The starting design is a 64-residue, three-helix minibinder modelled against a bacterial EndoU nuclease domain-containing protein from Cellulosilyticum lentocellum.

Target sequence, possibly one domain of the protein: MPHSPYEFLDDTVEHIFNGKVEKIGAPNQYVTGWHYQAEFNPQGNKITKLVEGPDEYGTIIAEVEIQGIPKKQPSTFFSSQYTTEEVVDMIMQAHMNKARVPGTRNCFRGVADNGMCIEMFLAGDGTNIADVITAYPIHTSTLK

Starting binder sequence: MSENERFKEAVERRLLAVVERNGSESSLTSRPAYEALEELEEEGLTPEQREIAREALDEVAKLF

Co-folded model of the target and the binder:
Amino acid sequence: MPHSPYEFLDDTVEHIFNGKVEKIGAPNQYVTGWHYQAEFNPQGNKITKLVEGPDEYGTIIAEVEIQGIPKKQPSTFFSSQYTTEEVVDMIMQAHMNKARVPGTRNCFRGVADNGMCIEMFLAGDGTNIADVITAYPIHTSTLK
Amino acid sequence: MSENERFKEAVERRLLAVVERNGSESSLTSRPAYEALEELEEEGLTPEQREIAREALDEVAKLF
């Protein structure tokens, strides 16, 4: 059955909440994603260095390991104060008012109802929730 | 592996190199990748190759 355009792809959900191993530009493999602070993570993911402490939304930026492998890019995290359902809702809210980041082809920012700025990368023309490749909050210290 | 898959992987590697040179800020990282894609388009890509290059950009976005 075709996937609903109004729902996130399963791969996107896994990417945002757990992280993934991705094969990009073979033969290279990368650990990627993981943007949600869970109290327990069965993959053995861990934060290895705090880069920015919590802002008013609880957002942090940190260096991480995913499945025991250092991620090349820091992750910016949705706080565990939000349930996964609340995070999904916030991304959907930001998607509704998104604007493309100038100078990019596929990077967009929107604002959730609570004021959190969320950055996302969108496939295709970006009109559907199913187009979301990844999403994460923008730490207030990096806005300006 | 098909010619199109080889082309896609080559574009992905070019974009990854740009991302890695520009550090961790995702919005800034995407801008240099977009500029690299414009350079490839100036090299005279077919319409099919342009679509594949766009798909490669989407794959690189998975770094984040």
């Amino acid at each position: 059955m075709p996937h609903s355009p109004y729902e996130f792809l399963d791969d996107t959900v896994e990417h945002i909440f757990n992280g993934k191993v991705e094969k990009i530009g073979a033969p290279n493999q990368y650990v990627t994603g993981w943007h949600y602070q869970a109290e327990f993570n069965p993959q053995g993911n861990k934060i290895t260095k705090l880069v920015e402490g919590p802002d008013e939304y609880g957002t942090i930026i940190a260096e991480v390991e995913i499945q025991g492998i250092p991620k090349k890019q820091p992750s910016t995290f949705f706080s565990s104060q939000y349930t996964t359902e609340e995070v999904v809702d916030m991304i959907m809210q930001a998607h509704m008012n998104k604007a493309r980041v100038p100078g990019t082809r596929n990077c967009f920012r929107g604002v959730a109802d609570n004021g959190m700025c969320i950055e996302m990368f969108l496939a295709g023309d970006g009109t559907n929730i199913a187009d979301v490749i990844t999403a994460y909050p923008i730490h207030t210290s990096t806005l300006k | 592996m098909s010619e199109n898959e080889r082309f896609k992987e080559a574009v992905e590697r070019r974009l990854l190199a740009v991302v890695e040179r520009n550090g961790s800020e995702s919005s800034l990282t995407s801008r240099p990748a977009y500029e690299a894609l414009e350079e490839l388009e100036e090299e005279g890509l077919t319409p099919e190759q342009r679509e594949i290059a766009r798909e490669a950009l989407d794959e690189v976005a998975k770094l984040f």

Binder helix 1 lies against target Ile24, Gly25 and Tyr30, while helix 2 reaches target Arg105, Glu119 and Phe121. Helix 3 runs past target Arg105 and Ile133, bringing the binder's C-terminus to target His15 and His35. All structures and outcomes here come from computation, and none has been checked by experiment. Each variant introduces binder mutations into the best design so far.

The first variant, L37F+K62R, alters binder Leu37, which rests on target Arg105, and binder Lys62, which touches target Glu22. It is a poorer predicted binder than the start. Phe37 keeps the Arg105 contact and Arg62 forms a salt bridge with Glu22, but binder Arg13 loses its hydrogen bond to the target Ala26 backbone, which may offset that gain.

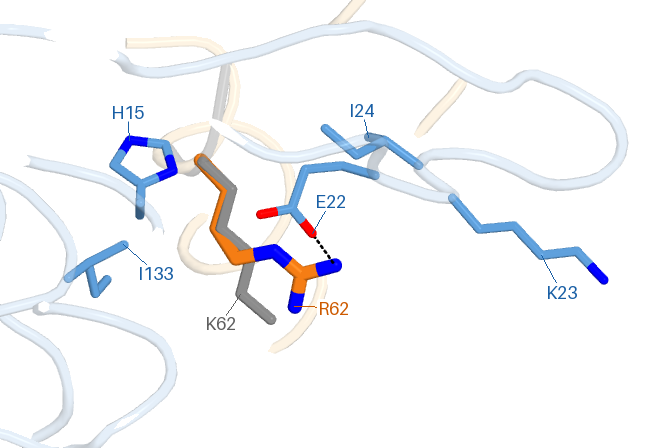
K62R, with the old side chain gray, the new one orange, and target His15, Glu22, Lys23, Ile24 and Ile133 blue. The close-ups each come from a single predicted structure, whose polar contacts are dashed; the text goes by what most predictions agree on, which may be fewer bonds.

L57G removes a helix 3 side chain that lies against target Arg105 and Asn106. Predicted binding is about the same, and the starting design is retained. Gly57 hardly reaches either residue, and binder Glu41 loses its salt bridge to Arg105, suggesting that these contacts contribute little here.

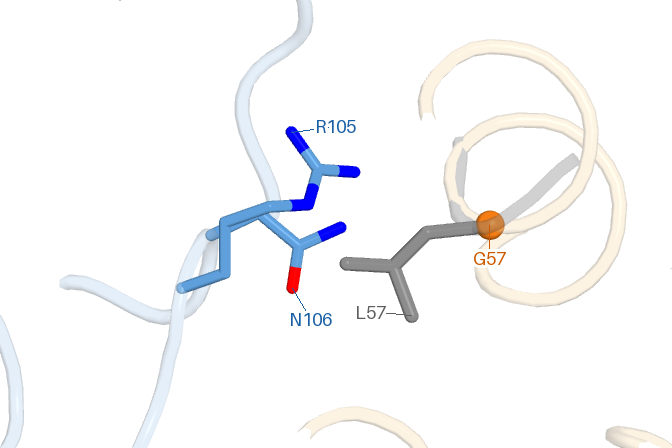
L57G beside target Arg105 and Asn106.

R54E reverses the charge of binder Arg54, which leans on target Arg105 and hydrogen-bonds to the target Gly124 backbone. The result is a better predicted binder, and the mutation is carried forward. Glu54 forms a salt bridge with Arg105, so the gain probably comes from replacing repulsion between two arginines with attraction.

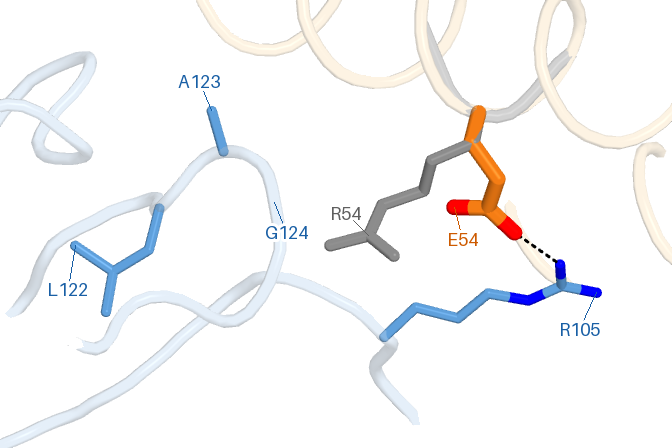
R54E near target Arg105, Leu122, Ala123 and Gly124.

In Y34A+L57E, both original residues contact target Arg105 and Asn106, with binder Tyr34 hydrogen-bonding to the latter. This is a comparable predicted binder and is not adopted. Ala34 gives up the tyrosine's contacts. Glu57 pairs with Arg105 while binder Glu41 and Glu54 lose their bridges to it, so the acids may simply trade places.

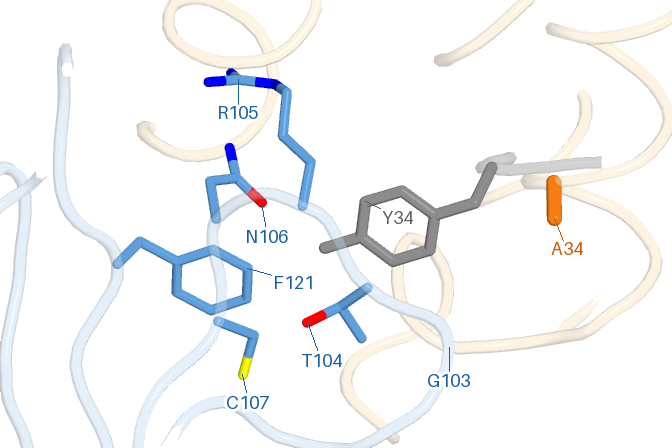
Y34A facing target Gly103 through Cys107, and Phe121.

E20D shortens the helix 1 glutamate that hydrogen-bonds to target Tyr30. The variant is a poorer predicted binder. Asp20 pairs with target Lys72 instead, and binder Tyr34 loses its bond to target Asn106. Aspartate is probably too short to reach Tyr30, and the new salt bridge seems not to compensate.

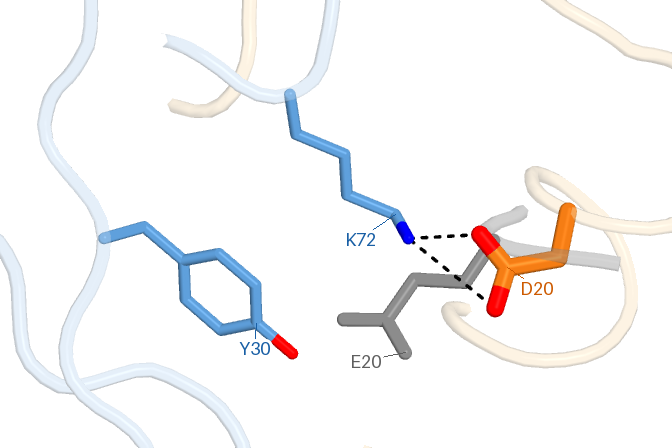
E20D with target Tyr30 and Lys72.

E20V+G23D+L63A changes two binder residues that contact target Tyr30, Glu20 and Leu63, along with a loop glycine that grazes target Gln73. It is a far poorer predicted binder, with no reliable placement on the target. Removing both polar and hydrophobic contact with Tyr30 could be responsible, as could restricting the flexible loop.

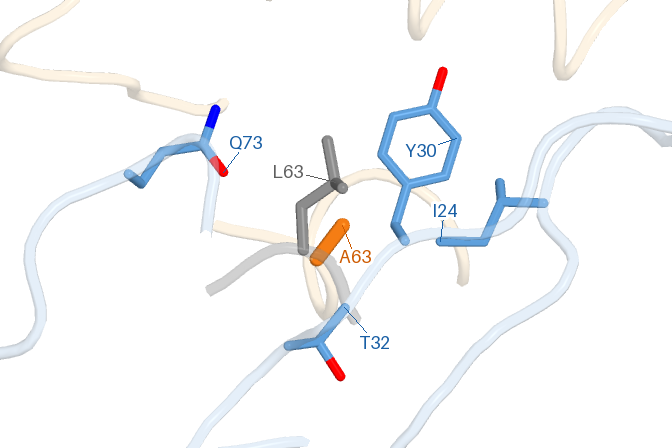
L63A near target Ile24, Tyr30, Thr32 and Gln73, with the variant superimposed on the earlier design's pose.

F64T replaces the binder's terminal phenylalanine, which sits against target Gln73 and Phe121 while its backbone hydrogen-bonds to target His15, His35 and Thr134. This single mutation gives a far poorer predicted binder whose position is uncertain. The aromatic ring probably seats the terminus for those bonds in a way that a small, polar threonine cannot.

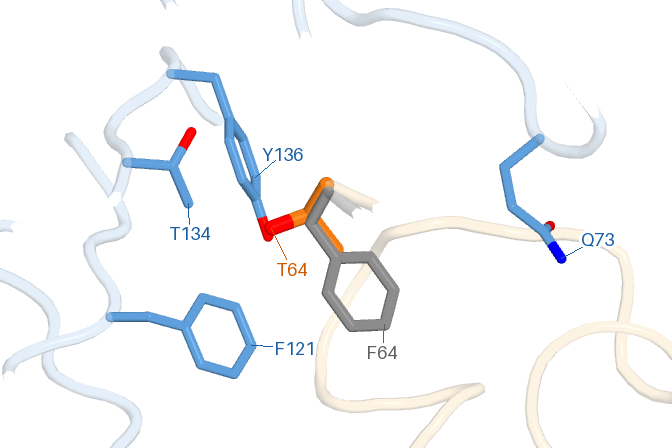
F64T among target Gln73, Phe121, Thr134 and Tyr136.

E12L+R31K affects binder Glu12, which touches target Ile24 and hydrogen-bonds to the Gly25 backbone, and binder Arg31, which skims target Gly103. The pair makes a poorer predicted binder. Lys31 settles against Gly103, but Leu12 has little contact and binder Arg13 loses its bond to target Ala26. A loosened helix 1 is a plausible cause.

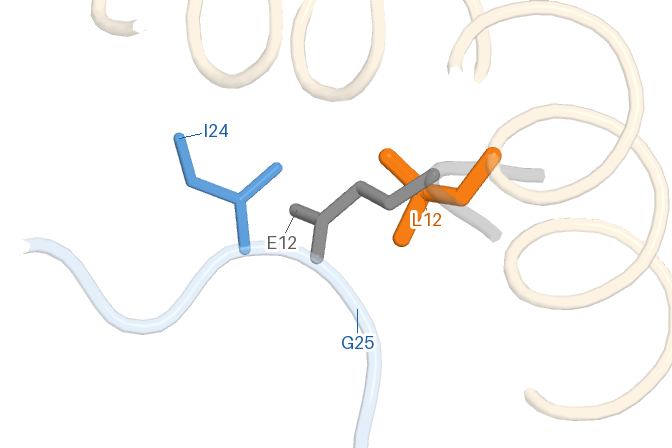
E12L next to target Ile24 and Gly25.

S27R+K62M replaces binder Ser27, hydrogen-bonded to target Arg109 and Glu119, and binder Lys62, which lies against target Glu22. The variant is a far poorer predicted binder and cannot be placed with confidence. Arg27 may crowd and repel Arg109, while methionine removes a positive charge beside Glu22; their effects cannot be separated.

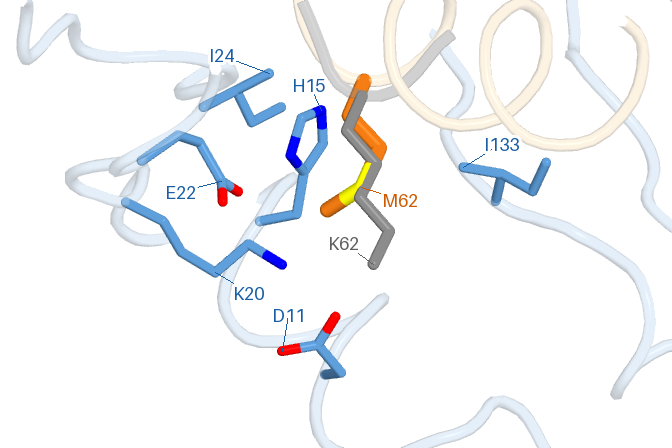
K62M with nearby target residues, including His15, Glu22, Ile24 and Ile133.

V19I+S27H+Y34A changes a valine at the fringe of target Gln73, the same serine, and the tyrosine lying along target Thr104, Arg105 and Asn106. It is a better predicted binder, and all three mutations are kept. Ile19 and His27 make only glancing contacts, while Ala34 still meets Thr104 and Arg105. Binder Ser30 now reaches Thr104 and binder Arg31 bonds to the target Pro102 backbone, although binder Glu20 loses its bond to target Tyr30. Helix 2 may fit this target loop more closely, but no single mutation can be credited.

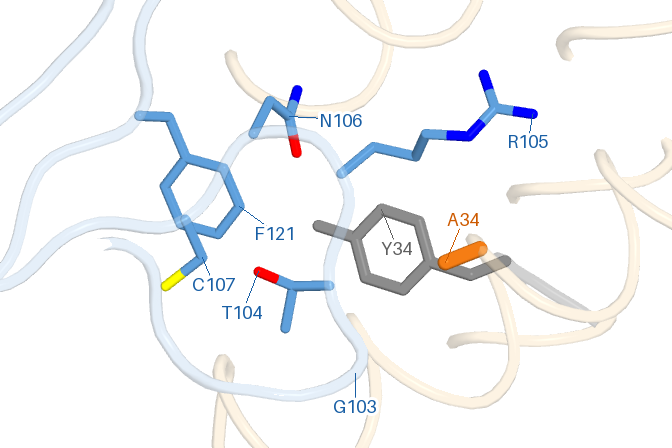
Y34A alongside target Gly103 through Cys107, and Phe121.

R31F+A61H replaces that Pro102-bonded arginine and a helix 3 alanine nestled against target Phe121 and Ile133. A poorer predicted binder results. Phe31 touches Pro102 but has no side-chain donor for the hydrogen bond, and His61 loses Ile133, perhaps because the site suits a small, nonpolar residue.

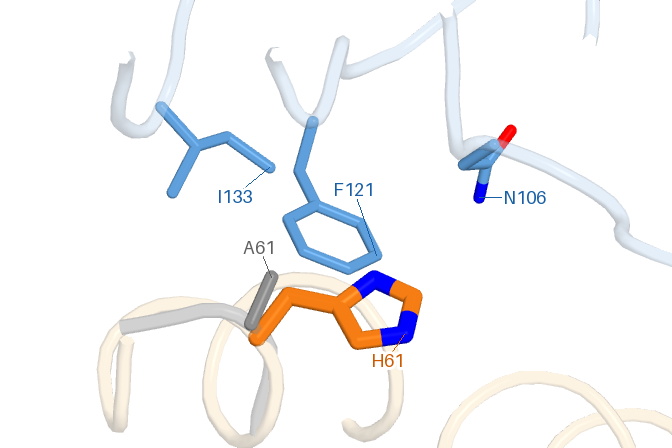
A61H beside target Asn106, Phe121 and Ile133.

E12M+L63I exchanges the glutamate bonded to target Gly25 and the leucine resting on target Tyr30. This too is a poorer predicted binder. Both new residues preserve the packing, but binder positions 12 and 13 lose their hydrogen bonds to the target backbone. As with E12L, hydrophobic contact appears to be an inadequate substitute.

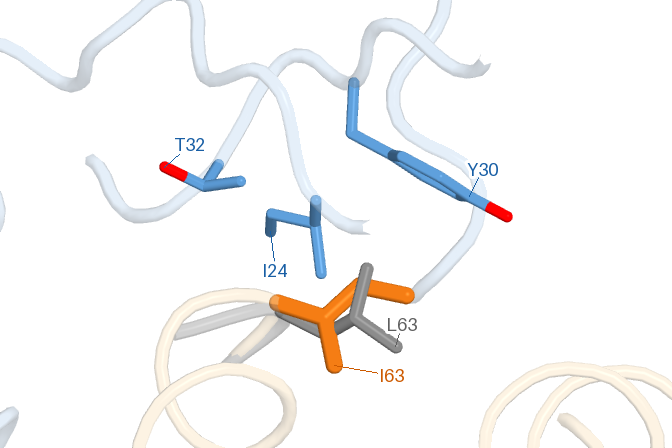
L63I with target Ile24, Tyr30 and Thr32.

S30G strips the helix 2 side chain that contacts target Thr104 and Phe121. It is neither a better nor a poorer predicted binder, so serine stays. Gly30 only brushes target Gly103 and Thor104, implying that the serine's packing is dispensable in this background.

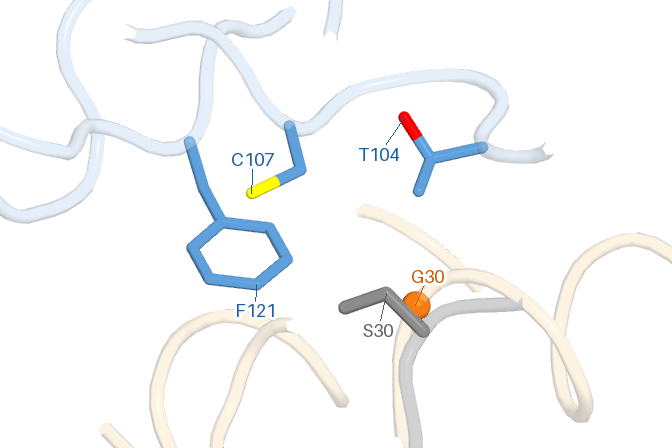
S30G near target Thr104, Cys107 and Phe121.

L57E, now alone, puts an acid in place of the leucine on target Arg105 and Asn106. The variant is a poorer predicted binder. Binder Glu57 and Asp58 both gain salt bridges to Arg105, but position 57 leaves Asn106, and losses elsewhere include a bridge from binder Glu20 to target Lys72. These may outweigh the added attraction.

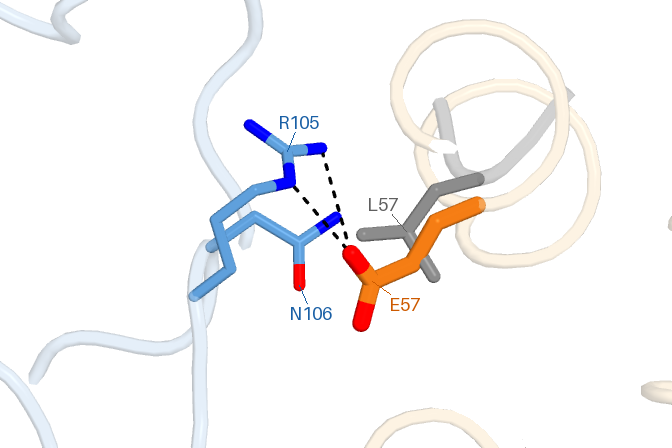
L57E facing target Arg105 and Asn106.

S24G+S26P+A34Y alters binder Ser24, which touches target Pro74; binder Ser26, which hydrogen-bonds to target Glu119 and Tyr136; and the alanine on target Thr104 and Arg105. Together they give a poorer predicted binder. Gly24 loses Pro74, Tyr34 loses Thr104, and Pro26 rests on target Phe121 and Tyr136 without the serine's bonds. Any of these losses could contribute.

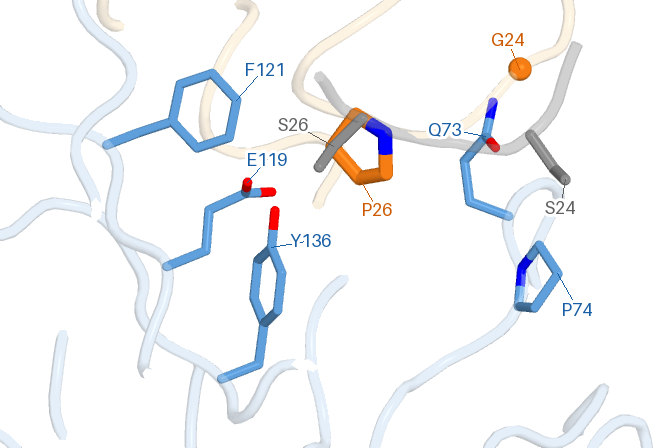
S26P and S24G with target Gln73, Pro74, Glu119, Phe121 and Tyr136.

S26P+P32L replaces the same hydrogen-bonding serine along with a proline that has no consistent target contact. This combination is a better predicted binder and becomes the best design so far. Pro26 again lies on target Phe121 and Tyr136, Leu32 stays off the interface, and binder Glu20 regains its bond to target Tyr30. Proline may suit these aromatic rings and the start of helix 2, while leucine may stabilize the helix farther along.

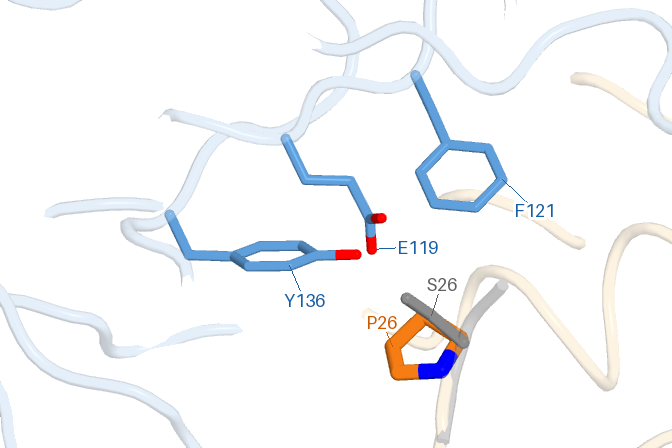
S26P against target Glu119, Phe121 and Tyr136.

S30G is repeated in the new background, where the serine still contacts target Thr104 and Phe121. This time it yields a poorer predicted binder. Gly30 again keeps only faint contacts, so the interface does not clearly explain the difference; the altered helix may be less tolerant of glycine.

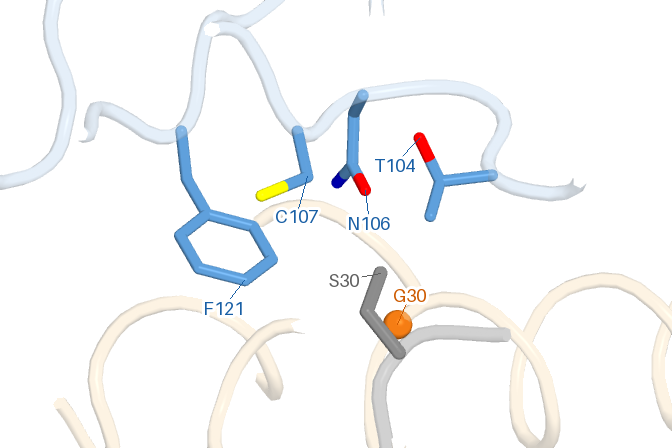
S30G beside target Thr104, Asn106, Cys107 and Phe121.

T29I+L57E changes a threonine without lasting target contact and the leucine on target Arg105 and Asn106. The variant is a better predicted binder, and both mutations are retained. Ile29 just grazes target Gln73. Binder Glu57 and Asp58 form salt bridges with Arg105 as binder Leu37 and Glu41 release it, and Glu57 keeps the Asn106 contact. Because L57E alone was unfavorable earlier, the gain may depend on Ile29 or the intervening helix 2 mutations.

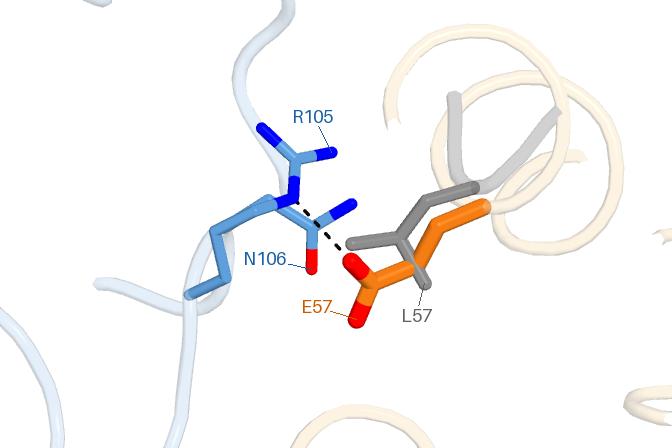
L57E next to target Arg105 and Asn106.

E20D+T46S shortens binder Glu20, now only in marginal contact with target Tyr30, and changes a loop threonine off the interface. Predicted binding is essentially unchanged, and neither mutation is kept. Neither new residue engages the target steadily. E20D may cost less here because there is no longer a Tyr30 hydrogen bond to lose.

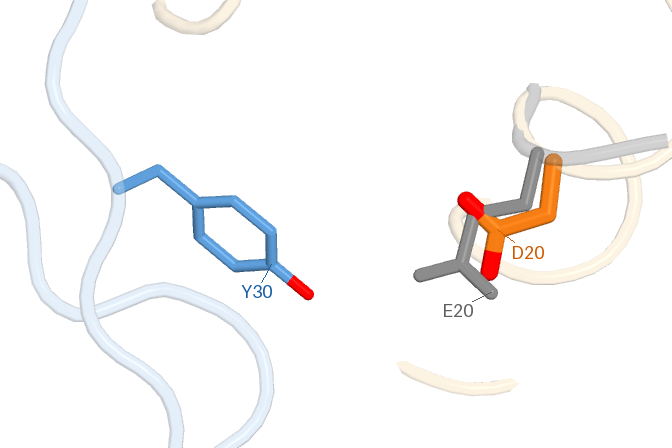
E20D near target Tyr30.

The best design overall carries V19I+S26P+S27H+T29I+P32L+Y34A+R54E+L57E. It is a far better predicted binder than the start, with a confidently modelled interface.

Final binder sequence: MSENERFKEAVERRLLAVIERNGSEPHLISRLAAEALEELEEEGLTPEQREIAEEAEDEVAKLF

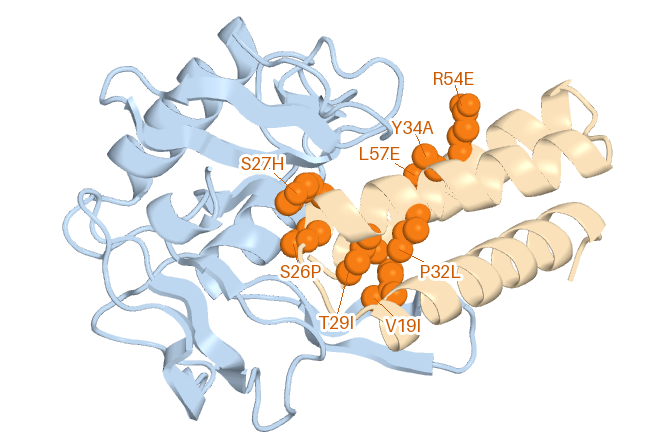
The final complex, with the target pale blue, the binder pale orange, and side chains that differ from the start as orange spheres.

Against this target, the predictions favor an aromatic Phe64 at the binder's C-terminus, seated on target Phe121 with its backbone hydrogen bonds intact. They also favor acid on helix 3 facing target Arg105, most clearly at position 54; glutamate at 57 depends on context, and an extra salt bridge does not guarantee a gain. Position 20 is best kept as glutamate where it bonds to target Tyr30, and serine is safer than glycine at 30.

Other preferences are less certain because they rest on combined mutations or on contacts alone. On helix 1, the predictions favor Glu12 and Arg13 bonded to the target backbone, with binder Leu16 and Leu63 covering target Ile24 and Tyr30. Elsewhere they favor compact binder residues, namely Pro26 on the target's aromatic rings, Ala34 by its Thr104 and Ala61 by its Ile133, together with a lysine at 62 beside its Glu22. They disfavor hydrophobic replacements for binder Glu12, extra bulk at 61, and arginine at 27, where it would face the target's own Arg109.